Mutating a minibinder against restriction endonuclease subunit R

The surface this binder covers on restriction endonuclease subunit R, from a Chitinophagaceae bacterium, is a patchwork of strand, helix and loop, with nonpolar side chains, exposed backbone and several positive charges. The binder is a helical protein of 91 residues. The structures and outcomes here are all model predictions, so experiments could tell a different story.

Target sequence: MSLVLLNQYLRGMIALQFPESKPSIRRQAGKEQVFCVARNRWVALTPEEWVRQNLLLMMHENFGYPLSLASVEKQVRVGELTRRFDILWYDRQGRPFLVMECKEPDVALTEDVLQQVLRYNIPLRAPFVFISNGKACMGFELIQDQFREIGEFPPMPLH

Starting binder sequence: METPRERAEQRANDFVNFVAHKLDDPGGITEEELLAAYRGARAASASSDDDEAIVAAVFRKALRELERMIEEVPDEGQRRRLLSLLEELER

In silico complex, binder last:
């Protein structure tokens, strides 16, 4: 399969170009840990956590998303329910802006996985939802309770 | 179809979630940040003058919820300034 033909079939995919900087790793008490730049603390290193930390760095360094506006693995109230989101970026006015759902690299982004993630995210009303396993990335914009696929990361509004 | 109360409740809930997030952050939240988030949420909640009583009631409840969270802020200076701001916003 040529690269040109593959790109045509993956038109909805977003190319991930991670920055040169890498998440910090340490070993403490026999456990490997990675530093979370958004939570400002060391957490257990897992394949999914590695994906999450690389995506946080990419969004911050390459797209200017402020780390202080990133809520990571935190439960938030949505209507009458409490829901947890992998990465939720707020905009500068404190409104939900972009959710990044992280999967470990071995999880394929199948149609079932995509639909489950998208339906989970409708009630939050964030205008953007991205799903990535660190190898593939797909992005969606919420328009009137329906997600439409988009091909790039949105700029975060300055105000 | 979203009612005025539902819209205000969503915006107030987003506001409370955001402030709670920032209070957990090492740098905390400044008065300027809290005020900007409050004003943005209030502006996004109103669609007409007829909604003002609904929006005011919804946000009064949100501010009281935040008062309880801010009372747990360990830095006395920050706690006092934030509570003073909330009291001002409730008037």
């Amino acid at each position: 399969m040529s690269l040109v033909l593959l790109n045509q079939y993956l038109r909805g995919m977003i190319a991930l170009q991670f920055p040169e900087s890498k998440p910090s790793i340490r070993r403490q008490a026999g456990k490997e840990q990675v530093f979370c730049v958004a939570r400002n603390r060391w957490v257990a290193l897992t394949p999914e956590e590695w994906v999450r930390q690389n995506l946080l760095l990419m969004m911050h360094e390459n797209f200017g998303y402020p780390l202080s506006l990133a809520s990571v693995e935190k439960q938030v109230r949505v209507g009458e329910l409490t829901r947890r989101f992998d990465i939720l970026w707020y905009d500068r006015q404190g409104r939900p802006f972009l959710v990044m759902e992280c999967k470990e690299p071995d999880v394929a982004l199948t149609e079932d996985v995509l639909q489950q993630v998208l339906r989970y995210n409708i009630p939050l009303r964030a205008p953007f939802v991205f799903i990535s396993n660190g190898k593939a990335c797909m992005g969606f914009e919420l328009i009137q309770d329906q997600f439409r696929e988009i091909g790039e990361f949105p700029p975060m509004p300055l105000h | 179809m979203e009612t005025p109360r539902e819209r205000a409740e969503q915006r107030a809930n987003d506001f409370v979630n955001f402030v709670a997030h920032k209070l957990d952050d090492p740098g905390g939240i400044t008065e300027e940040e809290l005020l900007a988030a409050y004003r943005g949420a209030r502006a996004a909640s109103a669609s007409s003058d007829d909604d003002e009583a609904i929006v005011a009631a919804v946000f009064r409840k949100a501010l009281r919820e935040l008062e309880r969270m801010i009372e747990e802020v360990p830095d006395e200076g920050q706690r006092r300034r934030l509570l003073s701001l909330l009291e001002e916003l409730e008037r």

Each step makes one mutation in the working design, meaning the best binder so far, and is judged against it.

Step 1 is Phe18→Pro in the binder's first helix, where the phenyl ring rests against the target's Leu69, Tyr90 and Gly94. The mutation is predicted to destabilize the complex severely, and no reliable binding arrangement emerges. Proline probably costs twice, removing the ring and disturbing the helix that carries it.

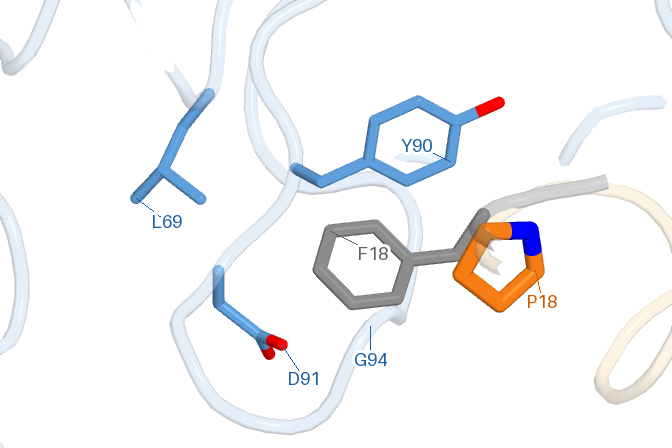
Phe18→Pro, with the old side chain in gray, the new one in orange, and target Leu69, Tyr90, Asp91 and Gly94 in blue. Only one of the repeated predictions is pictured each time, with dashes for its possible hydrogen bonds; the discussion ignores those that don't recur across predictions.

Step 2, Asp24→Leu, replaces a residue that forms a salt bridge with target Lys74. The prediction is a less stable complex. Leucine still leans on the lysine but cannot pair with its charge, which likely explains the loss. Contacts also shift elsewhere, with binder Pro26 leaving target Asn40.

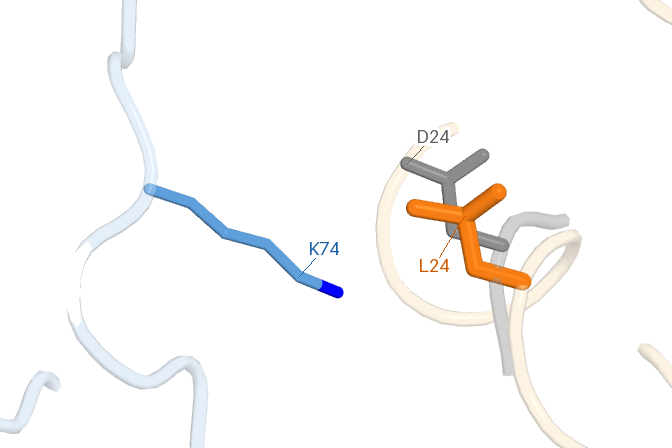
Asp24→Leu beside target Lys74.

In step 3, Phe18→His puts a different ring in place of the one touching target Leu69, Tyr90 and Gly94. This is predicted to destabilize the complex greatly, leaving the binder's placement uncertain. Histidine is smaller and more polar, and presumably matches this patch poorly.

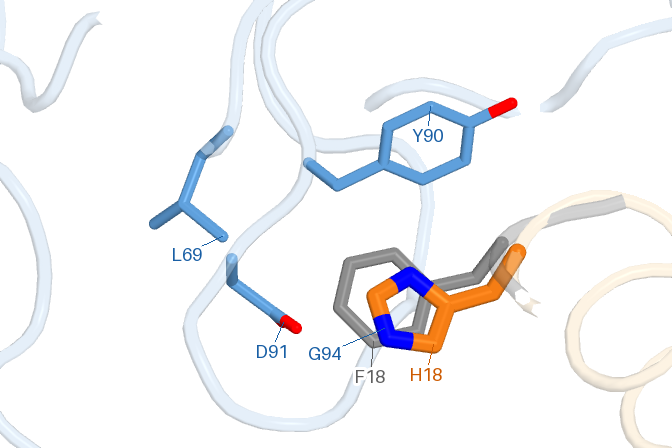
Phe18→His with target Leu69, Tyr90, Asp91 and Gly94.

Step 4 makes Ala36→Gly in the second helix, at a position with no lasting target contact. It is predicted to stabilize the complex, so Gly36 joins the working design. Glycine makes no steady contact either, although binder Gln10 now lies against target Arg125. A small adjustment between the helices is possible, but the contacts do not really explain the gain.

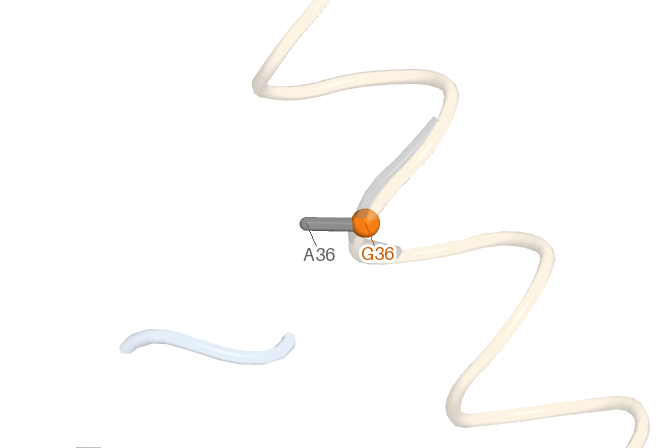
Ala36→Gly, with no target residue near enough to show.

Step 5 is Glu65→Gln, where the glutamate reaches from the third helix to form a salt bridge with target Arg77. The predicted result is a large destabilization. Glutamine only grazes the arginine. Since the two side chains are almost the same size, the negative charge appears to be what matters.

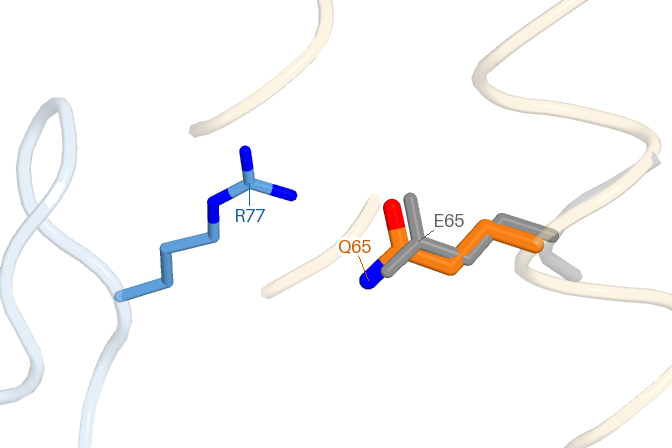
Glu65→Gln next to target Arg77.

Step 6, Asn13→Glu, changes a residue that lies against target Arg77 and hydrogen bonds to both its side chain and its backbone. The complex is predicted to be strongly destabilized. Yet glutamate forms a salt bridge with Arg77, touches target Val78 and hydrogen bonds to the backbone of target Gly79, while binder Gln10 loses target Arg125. Perhaps another acid sits badly near binder Glu65, which already pairs with Arg77. A new salt bridge is no guarantee of improvement.

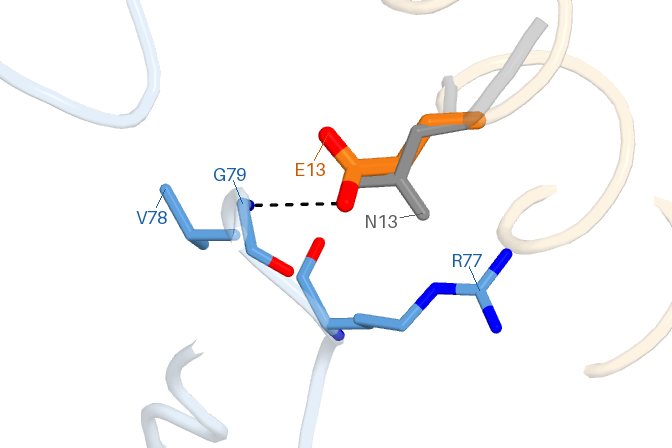
Asn13→Glu alongside target Arg77, Val78 and Gly79.

In step 7, Ala44→Gly removes a methyl group from a second-helix residue that just brushes target Arg95. Predicted stability is essentially unchanged, and the working design keeps alanine. Glycine has no steady contact, suggesting that the original touch contributes little.

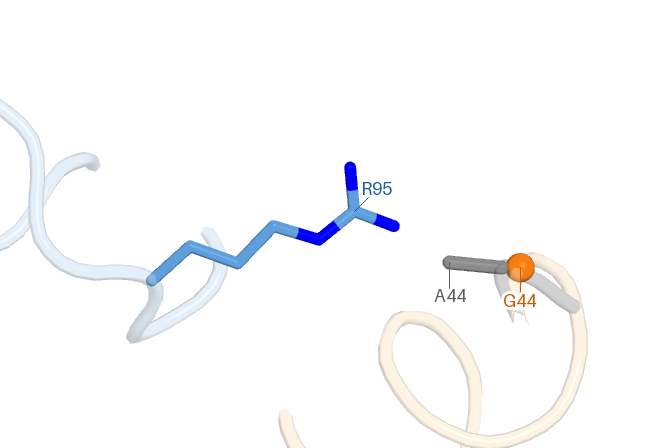
Ala44→Gly near target Arg95.

Step 8, Val16→Ile, enlarges a first-helix residue in marginal contact with target Arg77. The mutation is predicted to be about neutral and is not kept. Isoleucine stays just as marginal, so the extra carbon seems to find nothing useful, and binder Gln10 slips off target Arg125.

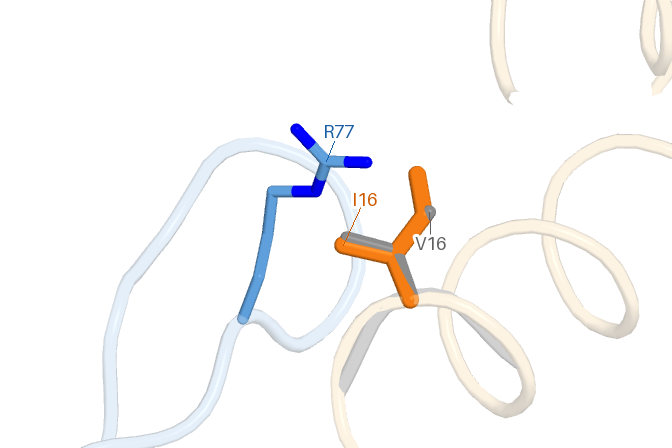
Val16→Ile near target Arg77.

Step 9 is Asp24→Glu, lengthening the acid paired with target Lys74. This is predicted to destabilize the complex. The salt bridge survives, so the contacts give no clear cause. The shorter, less flexible aspartate may simply hold the charge in a better place.

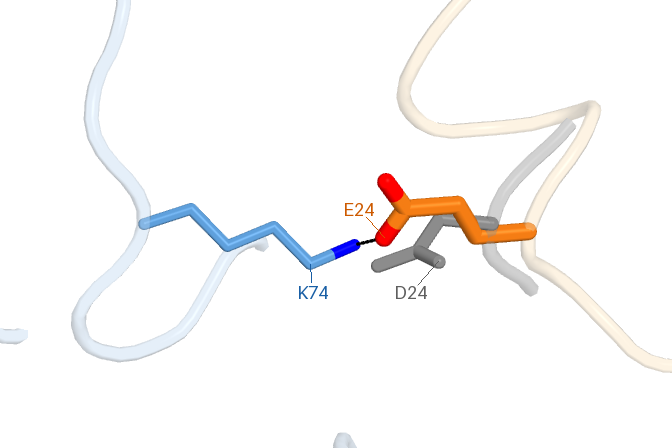
Asp24→Glu with target Lys74.

Step 10, Lys22→Glu, reverses the charge of a residue that lightly touches target Ser68. The modelled complex is destabilized. Glutamate only skims target Ser68 and Leu69, and binder Asn13 loses its hydrogen bond to the backbone of target Arg77. The cost may be indirect, perhaps from adding an acid close to the binder's own Asp24 and Asp25.

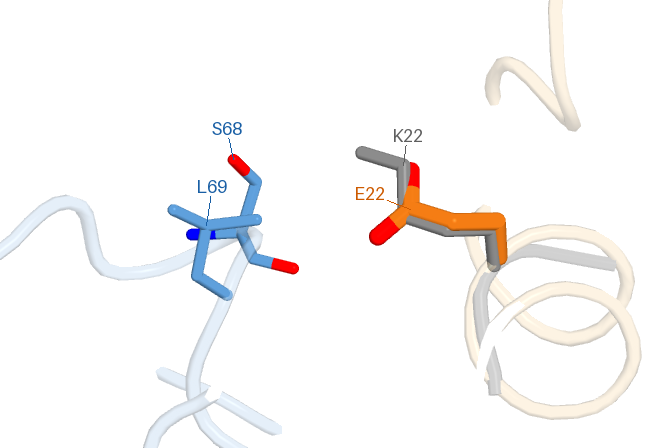
Lys22→Glu beside target Ser68 and Leu69.

Step 11, Arg11→Asp, reverses the charge of a first-helix residue lying close to target Arg95. It is predicted to stabilize the complex, and Asp11 is carried forward with Gly36. The aspartate has no steady partner at this stage, so relief of repulsion between the two arginines is the likeliest reason. A new salt bridge from binder Glu2 to target Arg125 may also help.

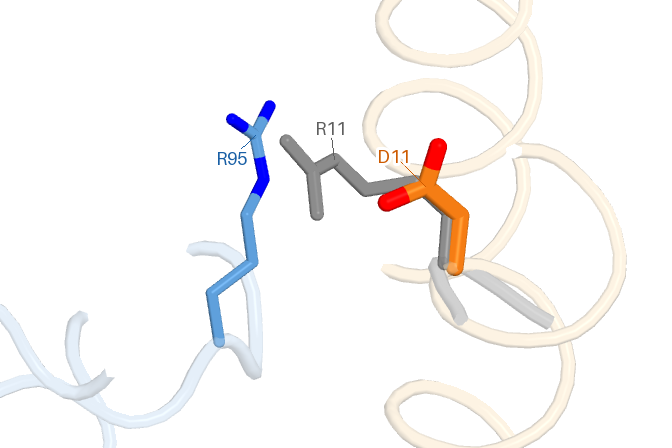
Arg11→Asp near target Arg95.

Step 12 is His21→Tyr. The histidine sits against target Ser71 and Tyr90 and hydrogen bonds to target Lys74 and the backbone of Ser68. The swap is predicted to destabilize the complex. Tyrosine touches more of the target, adding Leu69 and Ala70, and bonds to the backbone of Ser68 and Ala70, but the hydrogen bond to Lys74 is gone. Broader contact apparently cannot replace histidine's particular polar fit.

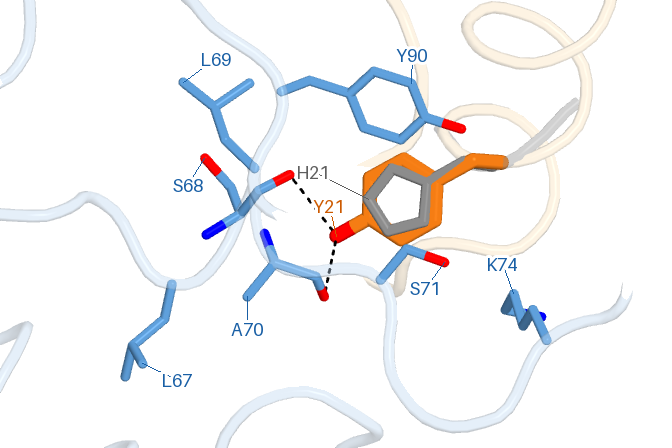
His21→Tyr among target Ser68, Leu69, Ala70, Ser71, Lys74 and Tyr90.

In step 13, Phe18→Tyr adds a hydroxyl to the ring nestled against target Leu69, Tyr90 and Gly94. A major destabilization is predicted, with no trustworthy bound structure. The site may lack either the room or a hydrogen bond partner for that hydroxyl.

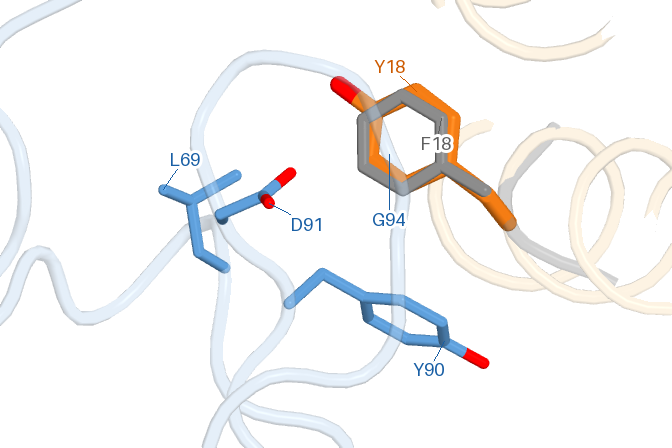
Phe18→Tyr with target Leu69, Tyr90, Asp91 and Gly94.

Step 14, Ala37→Arg, alters a second-helix residue that scarcely reaches target Gln93. It is predicted to destabilize the complex sharply. Arginine lies along Gln93 and hydrogen bonds to the target backbone there and at Arg92, while the bridge from binder Glu2 to target Arg125 disappears. Bringing a bulky positive group toward target Arg92 and Arg95 plausibly costs more than the new bonds return.

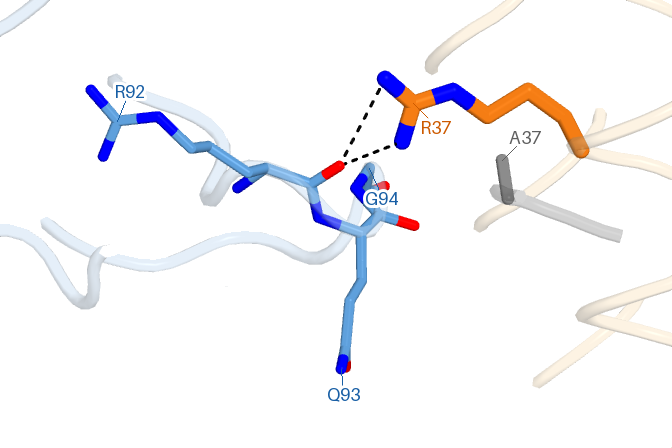
Ala37→Arg beside target Arg92, Gln93 and Gly94.

Step 15, Asn13→Ser, shortens the residue that hydrogen bonds to the side chain and backbone of target Arg77. The complex is predicted to be about as stable as before, and asparagine stays. Serine hardly reaches the arginine, while binder Gln10 gains a hydrogen bond to the backbone of target Gly79. Either that compensates, or the asparagine's bonds are worth less than they look.

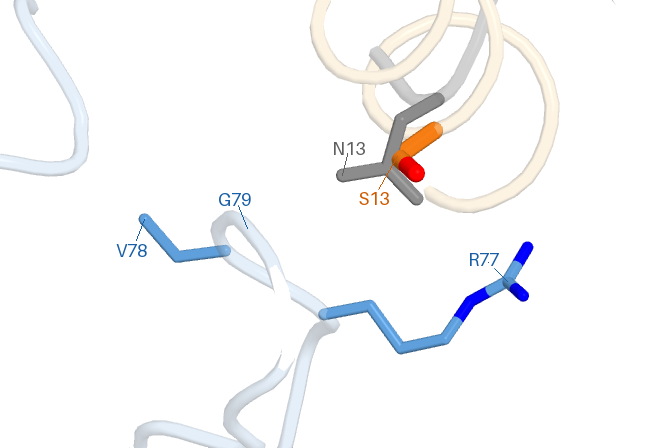
Asn13→Ser alongside target Arg77, Val78 and Gly79.

Step 16 is Phe18→Leu, exchanging the ring on target Leu69, Tyr90 and Gly94 for a branched nonpolar side chain. The prediction is a heavily destabilized complex in which the binder cannot be placed with confidence. Taken with proline, histidine and tyrosine, this suggests that the site needs the size and flat shape of a phenyl ring as well as its hydrophobicity.

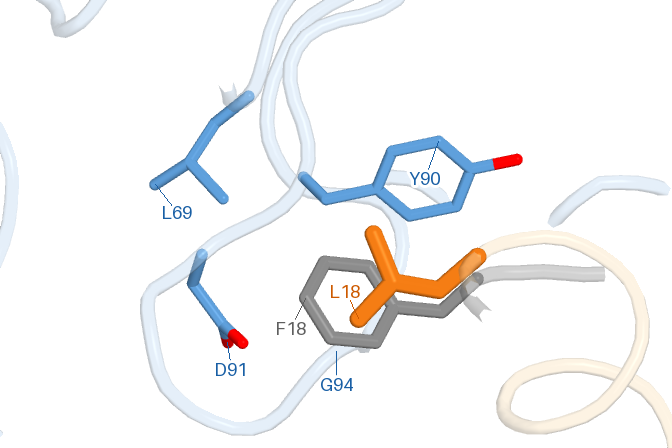
Phe18→Leu with target Leu69, Tyr90, Asp91 and Gly94.

In step 17, His21→Ile replaces the ring that contacts target Ser71 and Tyr90 and hydrogen bonds to Ser68 and Lys74. This is predicted to destabilize the complex greatly. Isoleucine touches Ser71, Lys74 and Tyr90, and its backbone bonds to Lys74, but its side chain cannot hydrogen bond. That may be why it fares worse than tyrosine, which keeps both a ring and the link to Ser68.

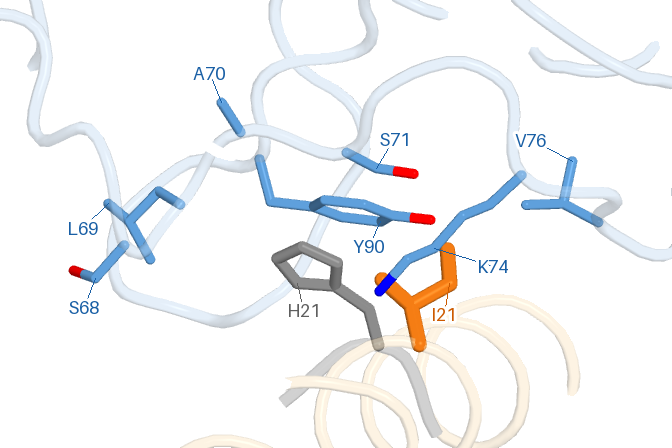
His21→Ile among target Ser68, Ser71, Lys74 and Tyr90.

Step 18, Asp25→Tyr, falls in the loop after the first helix, where aspartate makes only glancing contact with target Ala38 and Ser68. The mutation is predicted to stabilize the complex and enters the working design. Tyrosine settles against target Leu67 and Ser68, probably covering surface that the small acid could not use. Elsewhere, binder Asp14 gains a salt bridge with target Arg95, and binder Asn13 moves its hydrogen bond along the target backbone from Arg77 to Gly79.

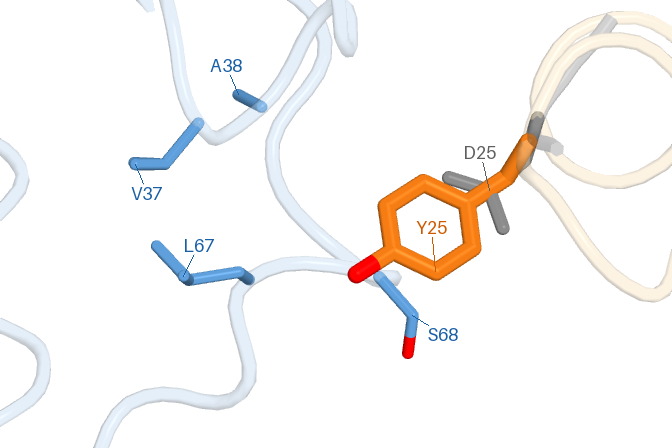
Asp25→Tyr with target Val37, Ala38, Leu67 and Ser68.

The best design overall combines Arg11→Asp, Asp25→Tyr and Ala36→Gly, and is predicted to form a far more stable complex than the starting binder. Its interface is modelled with confidence, and in it binder Asp11 also forms a salt bridge with target Arg95.

Final binder sequence: METPRERAEQDANDFVNFVAHKLDYPGGITEEELLGAYRGARAASASSDDDEAIVAAVFRKALRELERMIEEVPDEGQRRRLLSLLEELER

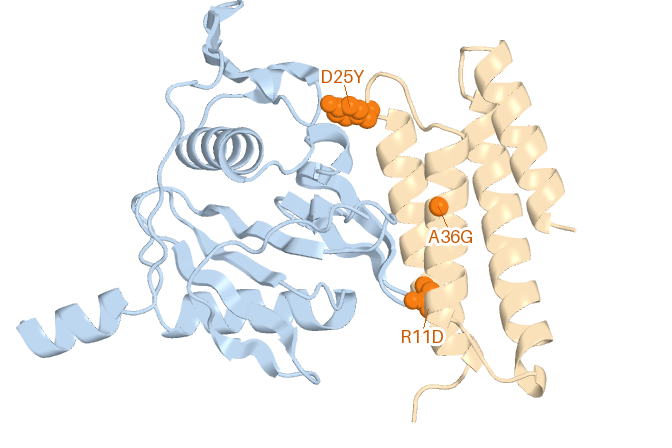
The whole final complex, with the target in pale blue, the binder in pale orange and the side chains that differ from the start as orange spheres.

Against this target, the predictions favor a binder helix carrying phenylalanine at 18, against target Leu69, Tyr90 and Gly94, and histidine at 21, hydrogen bonding to target Ser68 and Lys74. Around these they favor well-placed acids: binder Asp24 for target Lys74, binder Glu65 for target Arg77, and binder Asp11 near target Arg95. Tyrosine at binder position 25 extends the interface onto target Leu67, and glycine is preferred at 36 for unclear reasons. Binder Asp14 and Asn17 also make contacts, but their importance is untested.

The predictions argue against replacing the binder's Phe18 or His21, even with another aromatic residue, against neutralizing Glu65, and against lengthening or neutralizing Asp24. They also disfavor arginine at binder positions 11 and 37, near the target's positively charged loop. Negative charge is not welcome everywhere, though: glutamate is disfavored at binder positions 13 and 22, and position 13 does best with a small, neutral polar side chain such as asparagine or serine.